Mutating a minibinder against a phage tail tape measure domain protein

The target is the bacteriophage tail tape measure C-terminal domain-containing protein from Alphaproteobacteria.

Target sequence: MGLDVGSLVQDMLGAGKAVLNQDLPALRGFSEQQLEAIARQAILIAEGVADGSIDPATRDYFLKSLAEMTRSFVNTLAGLAAVTAEKLWNGIVGVLWGAINKATGLNLFPPAGGGGS

Starting binder sequence: EEERSSRSDRFLVRLADSFIDIVDAFRDQIERLLKDASDDRRDYLLDTKERMIAKFEAPFDFLLQQIKNSEDTDDLRERFRYVISRFRIRKKDD

Structure prediction before any mutation:
Amino acid sequence: MGLDVGSLVQDMLGAGKAVLNQDLPALRGFSEQQLEAIARQAILIAEGVADGSIDPATRDYFLKSLAEMTRSFVNTLAGLAAVTAEKLWNGIVGVLWGAINKATGLNLFPPAGGGGS
Amino acid sequence: EEERSSRSDRFLVRLADSFIDIVDAFRDQIERLLKDASDDRRDYLLDTKERMIAKFEAPFDFLLQQIKNSEDTDDLRERFRYVISRFRIRKKDD
Repeated sequence: MGLDVGSLVQDMLGAGKAVLNQDLPALRGFSEQQLEAIARQAILIAEGVADGSIDPATRDYFLKSLAEMTRSFVNTLAGLAAVTAEKLWNGIVGVLWGAINKATGLNLFPPAGGGGS
Repeated sequence: EEERSSRSDRFLVRLADSFIDIVDAFRDQIERLLKDASDDRRDYLLDTKERMIAKFEAPFDFLLQQIKNSEDTDDLRERFRYVISRFRIRKKDD
């Protein structure tokens, strides 16, 4: 499994910059510790899936909670219109699911938070 | 099997520990932000806190039910209860 916390955090920061046209750490309420913790949780889930330590029901439950942890992170940031916060959430979740899929070989879809497509 | 079950338990404990760390990190950040928040920002942060609590208790309880070693679950439950009590009650202590 090729995931590491630093690389995943960098990818999430990159997704944030793409959405905001500014650096994510420049926003009030940003917590690098929180973002790092979300990344570590994603890596643990991917590890547990890859080595069979968690079954699909447990996997799905914790993936849903990971998306909610990410939403809590985004909601703590100041100065974002609701549509921008939703785009930011989708961008970060996309990075997380992409990394998990790559590490596990699965084709999981993120939960519906901003609607379909 | 005993070995597969034991390995799964150890992993679930790691996952629960990480989950507690995330919730505690979020609690700590909200507490920091509340120190200097305007009235509107304060109301928003408190609402965010309550929504987070409502979404995290059930997943954590689900995870603990799958861990067979009662010593591990008692420790994890106590730690999570402490973190959540700090969220719900902003009094000096409870």

Every structure and change in binding described here is a computed prediction, not a measurement.

1. With the starting design as the parent, what does Gln66 to Tyr do in the binder's helix 2? Prediction: strongly deleterious, so the parent stays. Gln66 only grazes target Thr58, yet with tyrosine the binder cannot be placed reliably on the target. The ring may be too bulky, but so light a contact does not explain the result.

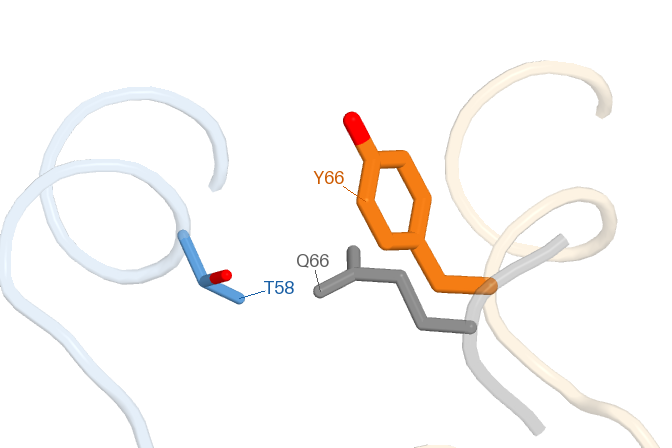
Gln66 to Tyr beside target Thr58, with the old side chain gray, the new one orange and target residues blue. Each close-up shows one of several predicted models, with close polar atoms joined by dashes; the text goes by what most predictions agree on, which may be fewer bonds.

2. Does Ser18 to Asn, in helix 1, change binding? Prediction: neutral, and not kept. Serine hydrogen bonds to target Gln41. Asparagine preserves that bond, adds others to the target's Arg40 and Ala37 backbone, and rests against its Arg40 and Leu44, all without clear benefit.

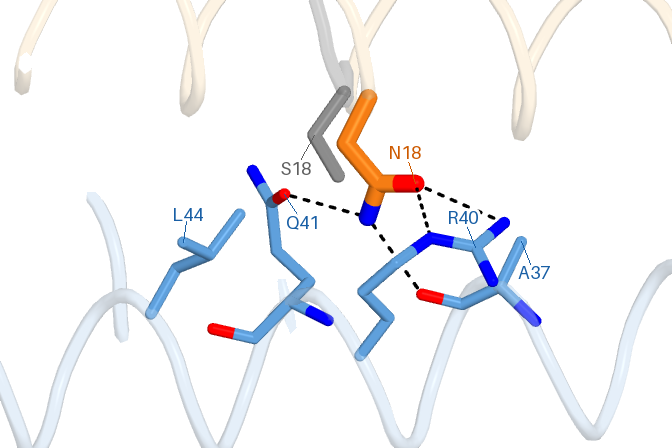
Ser18 to Asn, with target Ala37, Arg40, Gln41 and Leu44.

3. What follows from Leu15 to Asp in helix 1? Prediction: affinity is much lower, and leucine stays. Leu15 lies against target Phe62, whereas the mutant has no dependable bound arrangement. Burying a charge beside an aromatic ring is probably costly.

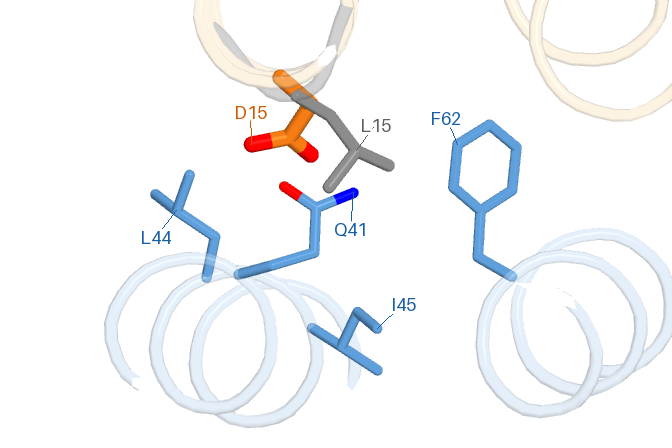
Leu15 to Asp, overlaid on the parent's pose, with target Gln41, Leu44, Ile45 and Phe62.

4. How does Phe26 to Ile fare in helix 1? Prediction: strongly deleterious, and discarded. The ring sits against target Gln34, Ser72 and Thr76; with isoleucine, the binder's placement becomes uncertain. A shorter side chain that branches near the backbone may fit this site poorly.

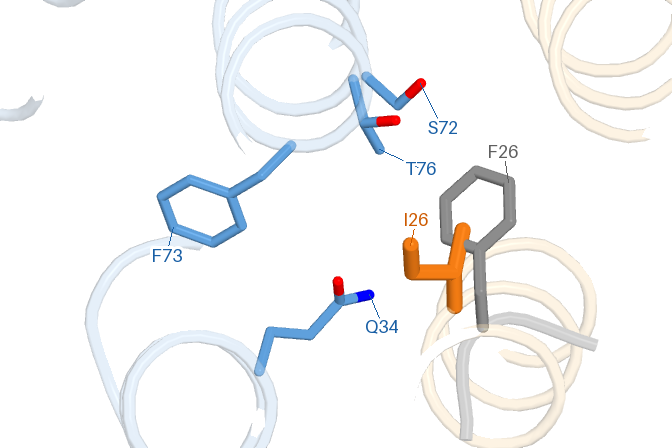
Phe26 to Ile among target Gln34, Ser72, Phe73 and Thr76.

5. What about Phe56 to Ile in helix 2? Prediction: affinity is about the same, so the parent stands. Phenylalanine touches target Met69, while isoleucine finds no lasting partner. Binder Leu45 now meets target Thr76, which may offset the loss.

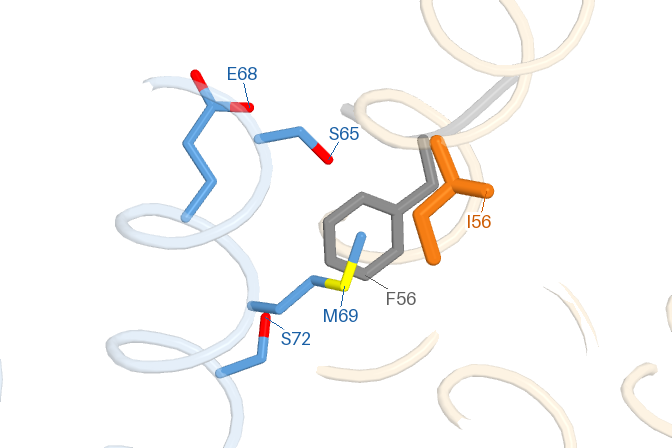
Phe56 to Ile, with target Ser65, Glu68, Met69 and Ser72.

6. What comes of reversing a charge in helix 2 with Arg41 to Glu? Prediction: beneficial, and the mutant becomes the parent. Arginine hydrogen bonds to the backbone of target Thr76 and touches target Ala78. Glutamate instead forms a salt bridge with target Arg28, against which binder Leu33 gains packing and a backbone hydrogen bond. Pairing opposite charges likely helps secure this target loop.

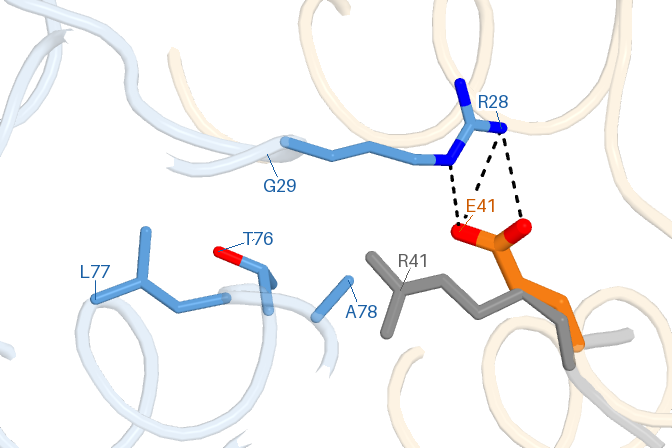
Arg41 to Glu, with target Arg28, Gly29, Thr76, Leu77 and Ala78.

7. How does Leu63 to Tyr, in helix 2, affect binding? Prediction: affinity is higher, and the mutation is carried forward. Both side chains lean on target Phe62, but tyrosine also hydrogen bonds to target Gln41, which gains backbone hydrogen bonds with binder Leu15 and Phe19. A ring tipped with a hydroxyl seems to suit this mixed nonpolar and polar site.

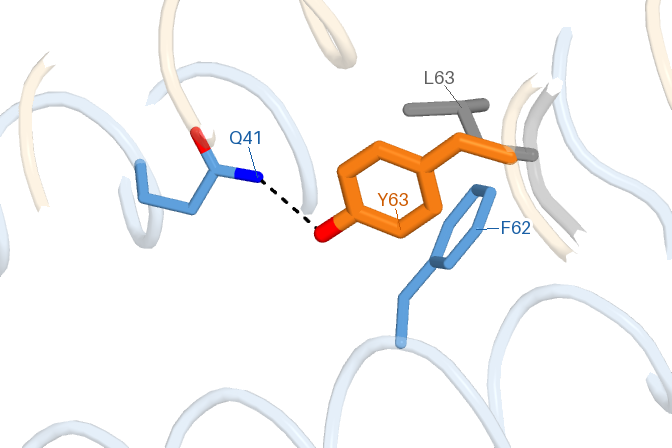
Leu63 to Tyr beside target Gln41 and Phe62.

8. What is the effect of Phe56 to Leu? Prediction: strongly deleterious, so phenylalanine stays. Leucine still touches target Met69, and binder Lys55 now meets target Glu68, but binder Asp36 loses its salbridge to target Arg28. Since isoleucine is neutral here in an earlier parent, the local contacts do not explain so large a drop.

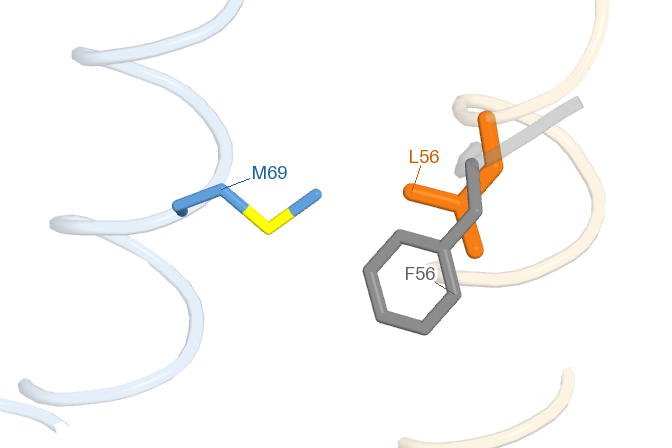
Phe56 to Leu beside target Met69.

9. What happens with Tyr63 to Ile? Prediction: affinity is lower, and tyrosine stays. Contact with target Phe62 survives, but target Gln41 loses its hydrogen bonds to binder positions 63, 15 and 19, and binder Ile22 parts from target Ile38. Leucine and isoleucine both trail tyrosine, suggesting that its reach and hydroxyl matter.

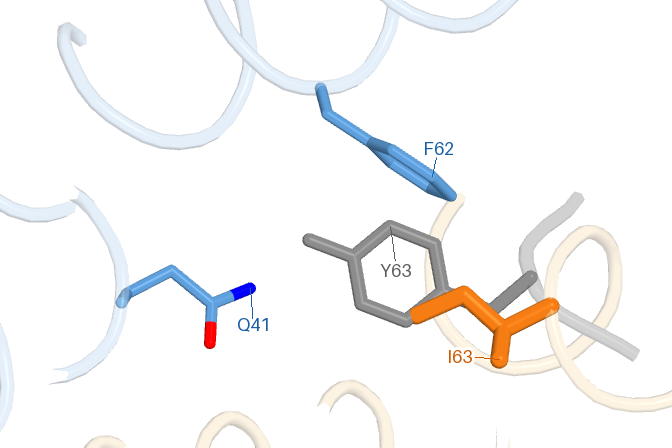
Tyr63 to Ile, with target Gln41 and Phe62.

10. Does Asp36 to Ser, in helix 1, make a difference? Prediction: neutral, and not adopted. The salt bridge to target Arg28 becomes a hydrogen bond. That may suffice because binder Glu41 already supplies a negative charge nearby.

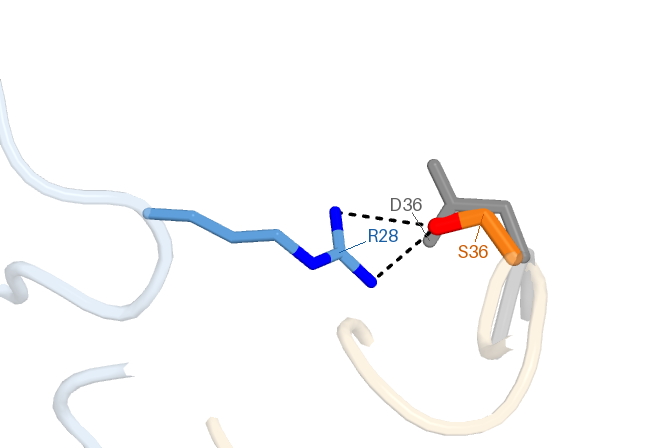
Asp36 to Ser beside target Arg28.

11. How does the binder respond to Phe26 to Met? Prediction: deleterious, so the parent is unchanged. Methionine keeps contact with the target's Gln34 and Ser72 but trades its Thr76 for Met69. The flexible chain may fill this space less well than the ring.

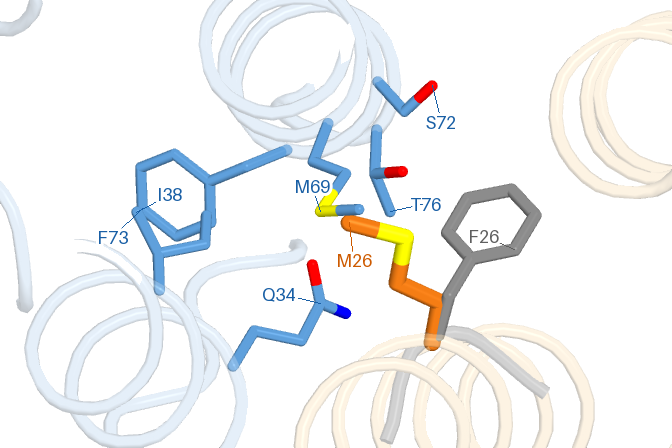
Phe26 to Met among target Gln34, Ile38, Met69, Ser72, Phe73 and Thr76.

12. And Phe26 to Gln? Prediction: neutral, and not kept. Glutamine retains the ring's contact with target Gln34 and hydrogen bonds to the backbone of target Met69, while binder Gln29 loses its bond to target Phe30. The new bond, which isoleucine and methionine side chains cannot make, may compensate for lost packing.

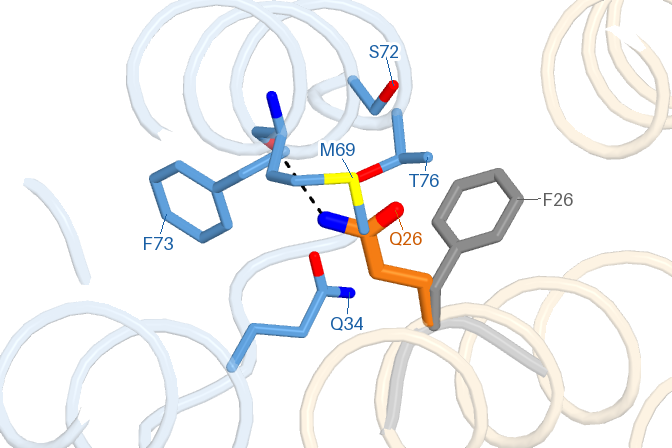
Phe26 to Gln among target Gln34, Met69, Ser72, Phe73 and Thr76.

13. What does Ser18 to Thr do? Prediction: affinity is lower, so serine stays. Threonine rests on target Arg40 and Leu44 but gives up the hydrogen bond to target Gln41, as does the backbone of binder Phe19. Serine and asparagine both bond to that glutamine, which appears to matter more than added packing.

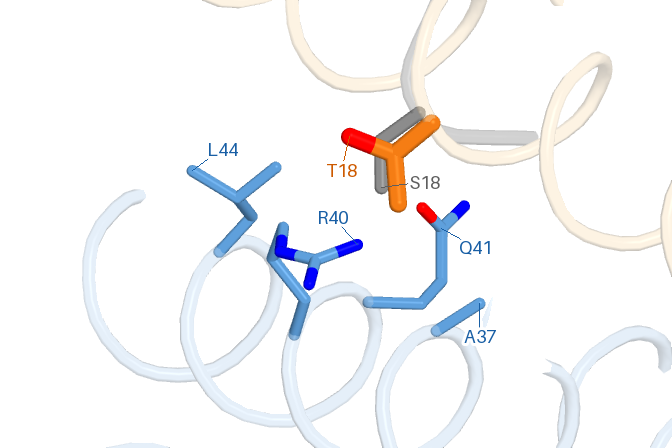
Ser18 to Thr, with target Ala37, Arg40, Gln41 and Leu44.

14. How does Ile22 to Lys fare in helix 1? Prediction: strongly deleterious, and discarded. Isoleucine nestles among target Ala37, Ile38, Gln41 and Met69. Lysine exchanges target Ile38 for Arg40, the binder shifts, and its Leu15 and Phe19 lose their backbone bonds to target Gln41. Despite new contacts elsewhere, a charge seems ill suited to this largely nonpolar patch.

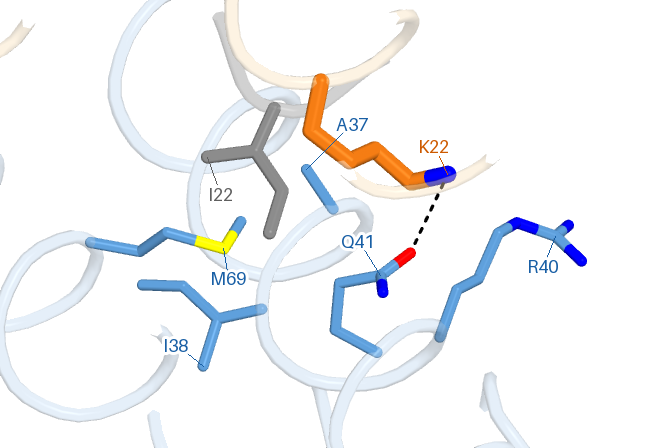
Ile22 to Lys among target Ala37, Ile38, Arg40, Gln41 and Met69.

15. What follows from Gln66 to Glu? Prediction: deleterious, and glutamine stays. In this parent Gln66 hydrogen bonds to and lies against target Thr58, which glutamate only brushes. Binder Phe19, Ile22 and Phe56 also lose contacts. The shapes are similar, so the added charge or the missing amide donor is the likely cause.

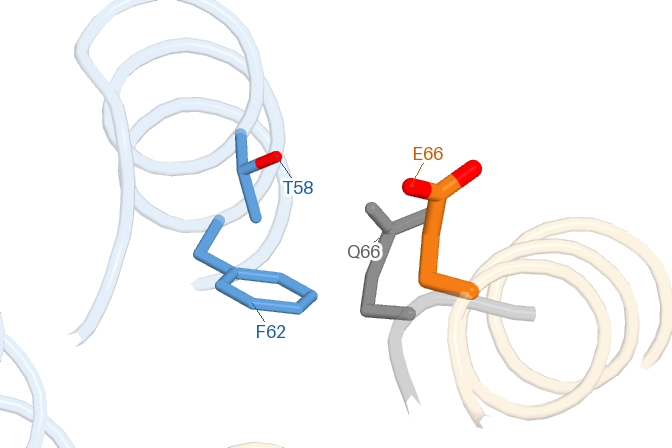
Gln66 to Glu, with target Thr58 and Phe62.

16. What is the effect of Gln29 to Pro in helix 1? Prediction: affinity is lower, and the mutation is dropped. Glutamine hydrogen bonds to the target backbone at Gly29 and Phe30; proline touches both but cannot donate such bonds. Although other contacts form, binder Leu33 and Asp36 lose their bonds to target Arg28, suggesting a looser hold on this loop.

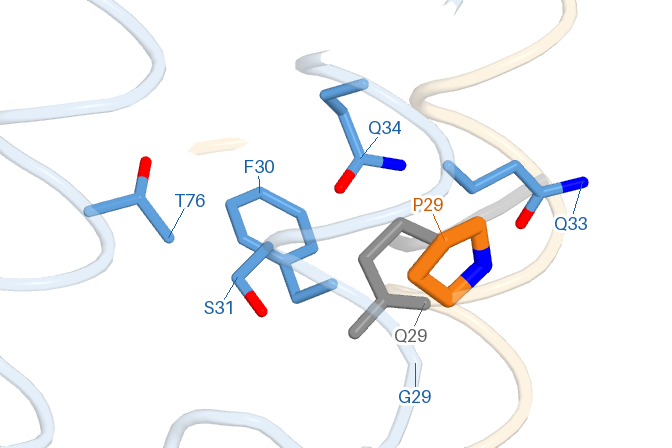
Gln29 to Pro, with target Gly29, Phe30, Ser31, Gln33 and Gln34.

17. What happens with Pro59 to Gln in helix 2? Prediction: beneficial, giving a new parent. Proline scarcely reaches target Tyr61 and Ser65, whereas glutamine presses against that serine and hydrogen bonds to it. This, perhaps with a more regular helix, appears to outweigh contacts lost by binder Phe19, Ile22 and Phe56.

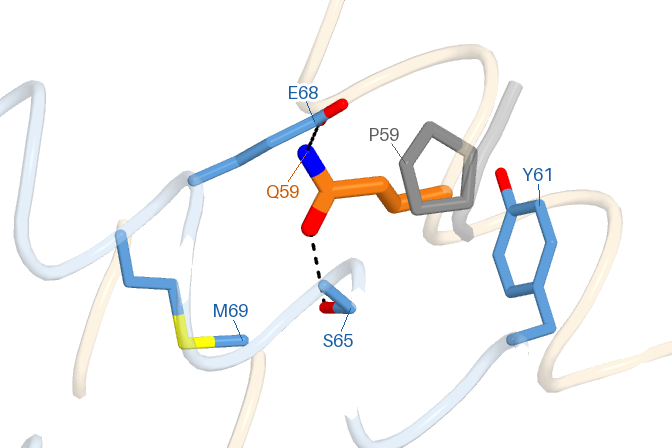
Pro59 to Gln, with target Tyr61, Ser65, Glu68 and Met69.

18. Does Lys55 to Phe, in helix 2, alter binding? Prediction: affinity is about the same, and lysine stays. Lysine just skims target Glu68, while the ring settles against target Glu68 and Met69, and binder Gln59 gains a hydrogen bond to target Tyr61. The contacts do not show why no benefit follows.

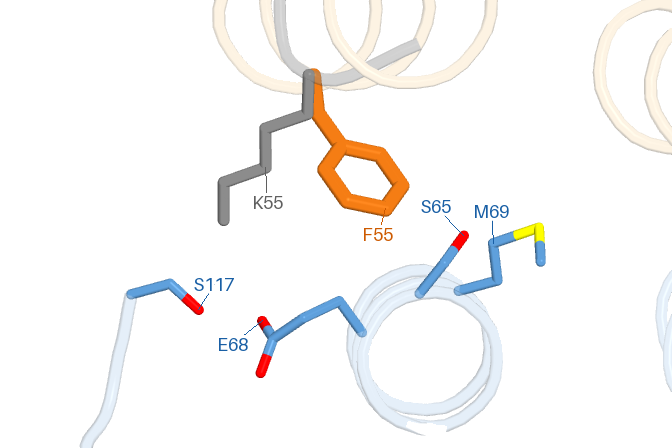
Lys55 to Phe, with target Ser65, Glu68 and Met69.

19. What about Asp28 to Val in helix 1? Prediction: neutral, and not kept. Aspartate hardly meets target Gln33, and valine has no persistent contact with the target, so this position probably contributes little.

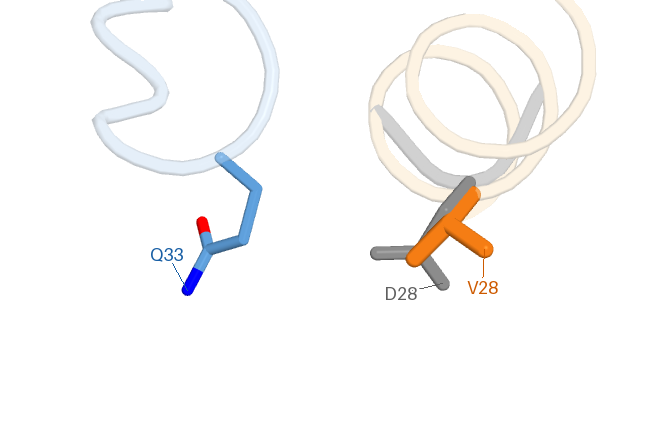
Asp28 to Val near target Gln33.

The best design carries Arg41 to Glu, Leu63 to Tyr and Pro59 to Gln. Its predicted affinity is much higher than that of the starting design, and its interface is modelled with confidence.

Final binder sequence: EEERSSRSDRFLVRLADSFIDIVDAFRDQIERLLKDASDDERDYLLDTKERMIAKFEAQFDFYLQQIKNSEDTDDLRERFRYVISRFRIRKKDD

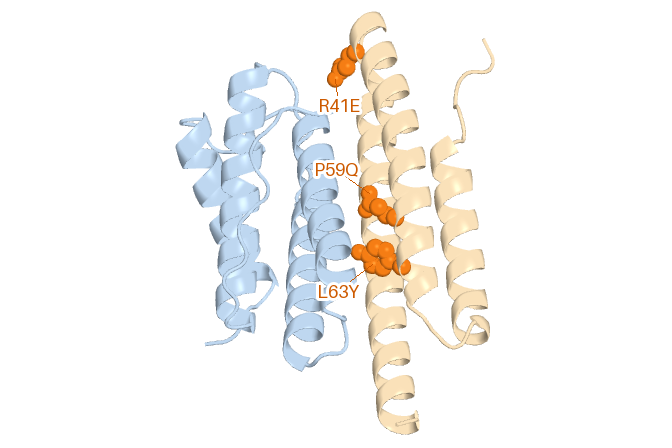
The whole final complex, with the target pale blue, the binder pale orange and side chains that differ from the start as orange spheres.

The predictions favor a binder with nonpolar side chains at Leu15, against target Leu44 and Phe62, and at Ile22, against target Ala37 and Met69. Binder position 26 does best with phenylalanine or glutamine. Around these, the favored binder residues make specific polar contacts: Glu41 with target Arg28, Tyr63 and Ser18 (or Asn18) with target Gln41, Gln59 with target Ser65, and Gln29 with the target backbone at Gly29 and Phe30. Glutamine is also preferred at binder position 66, while positions 28, 36 and 55 tolerate the mutations tried.

In the binder, the predictions most strongly disfavor Asp15 and Lys22, which put charge against nonpolar surface, along with Ile26, Leu56 and Tyr66. They also disfavor Met26, and mutations that give up hydrogen bonds at positions 18, 29, 63 or 66, even where new packing takes their place.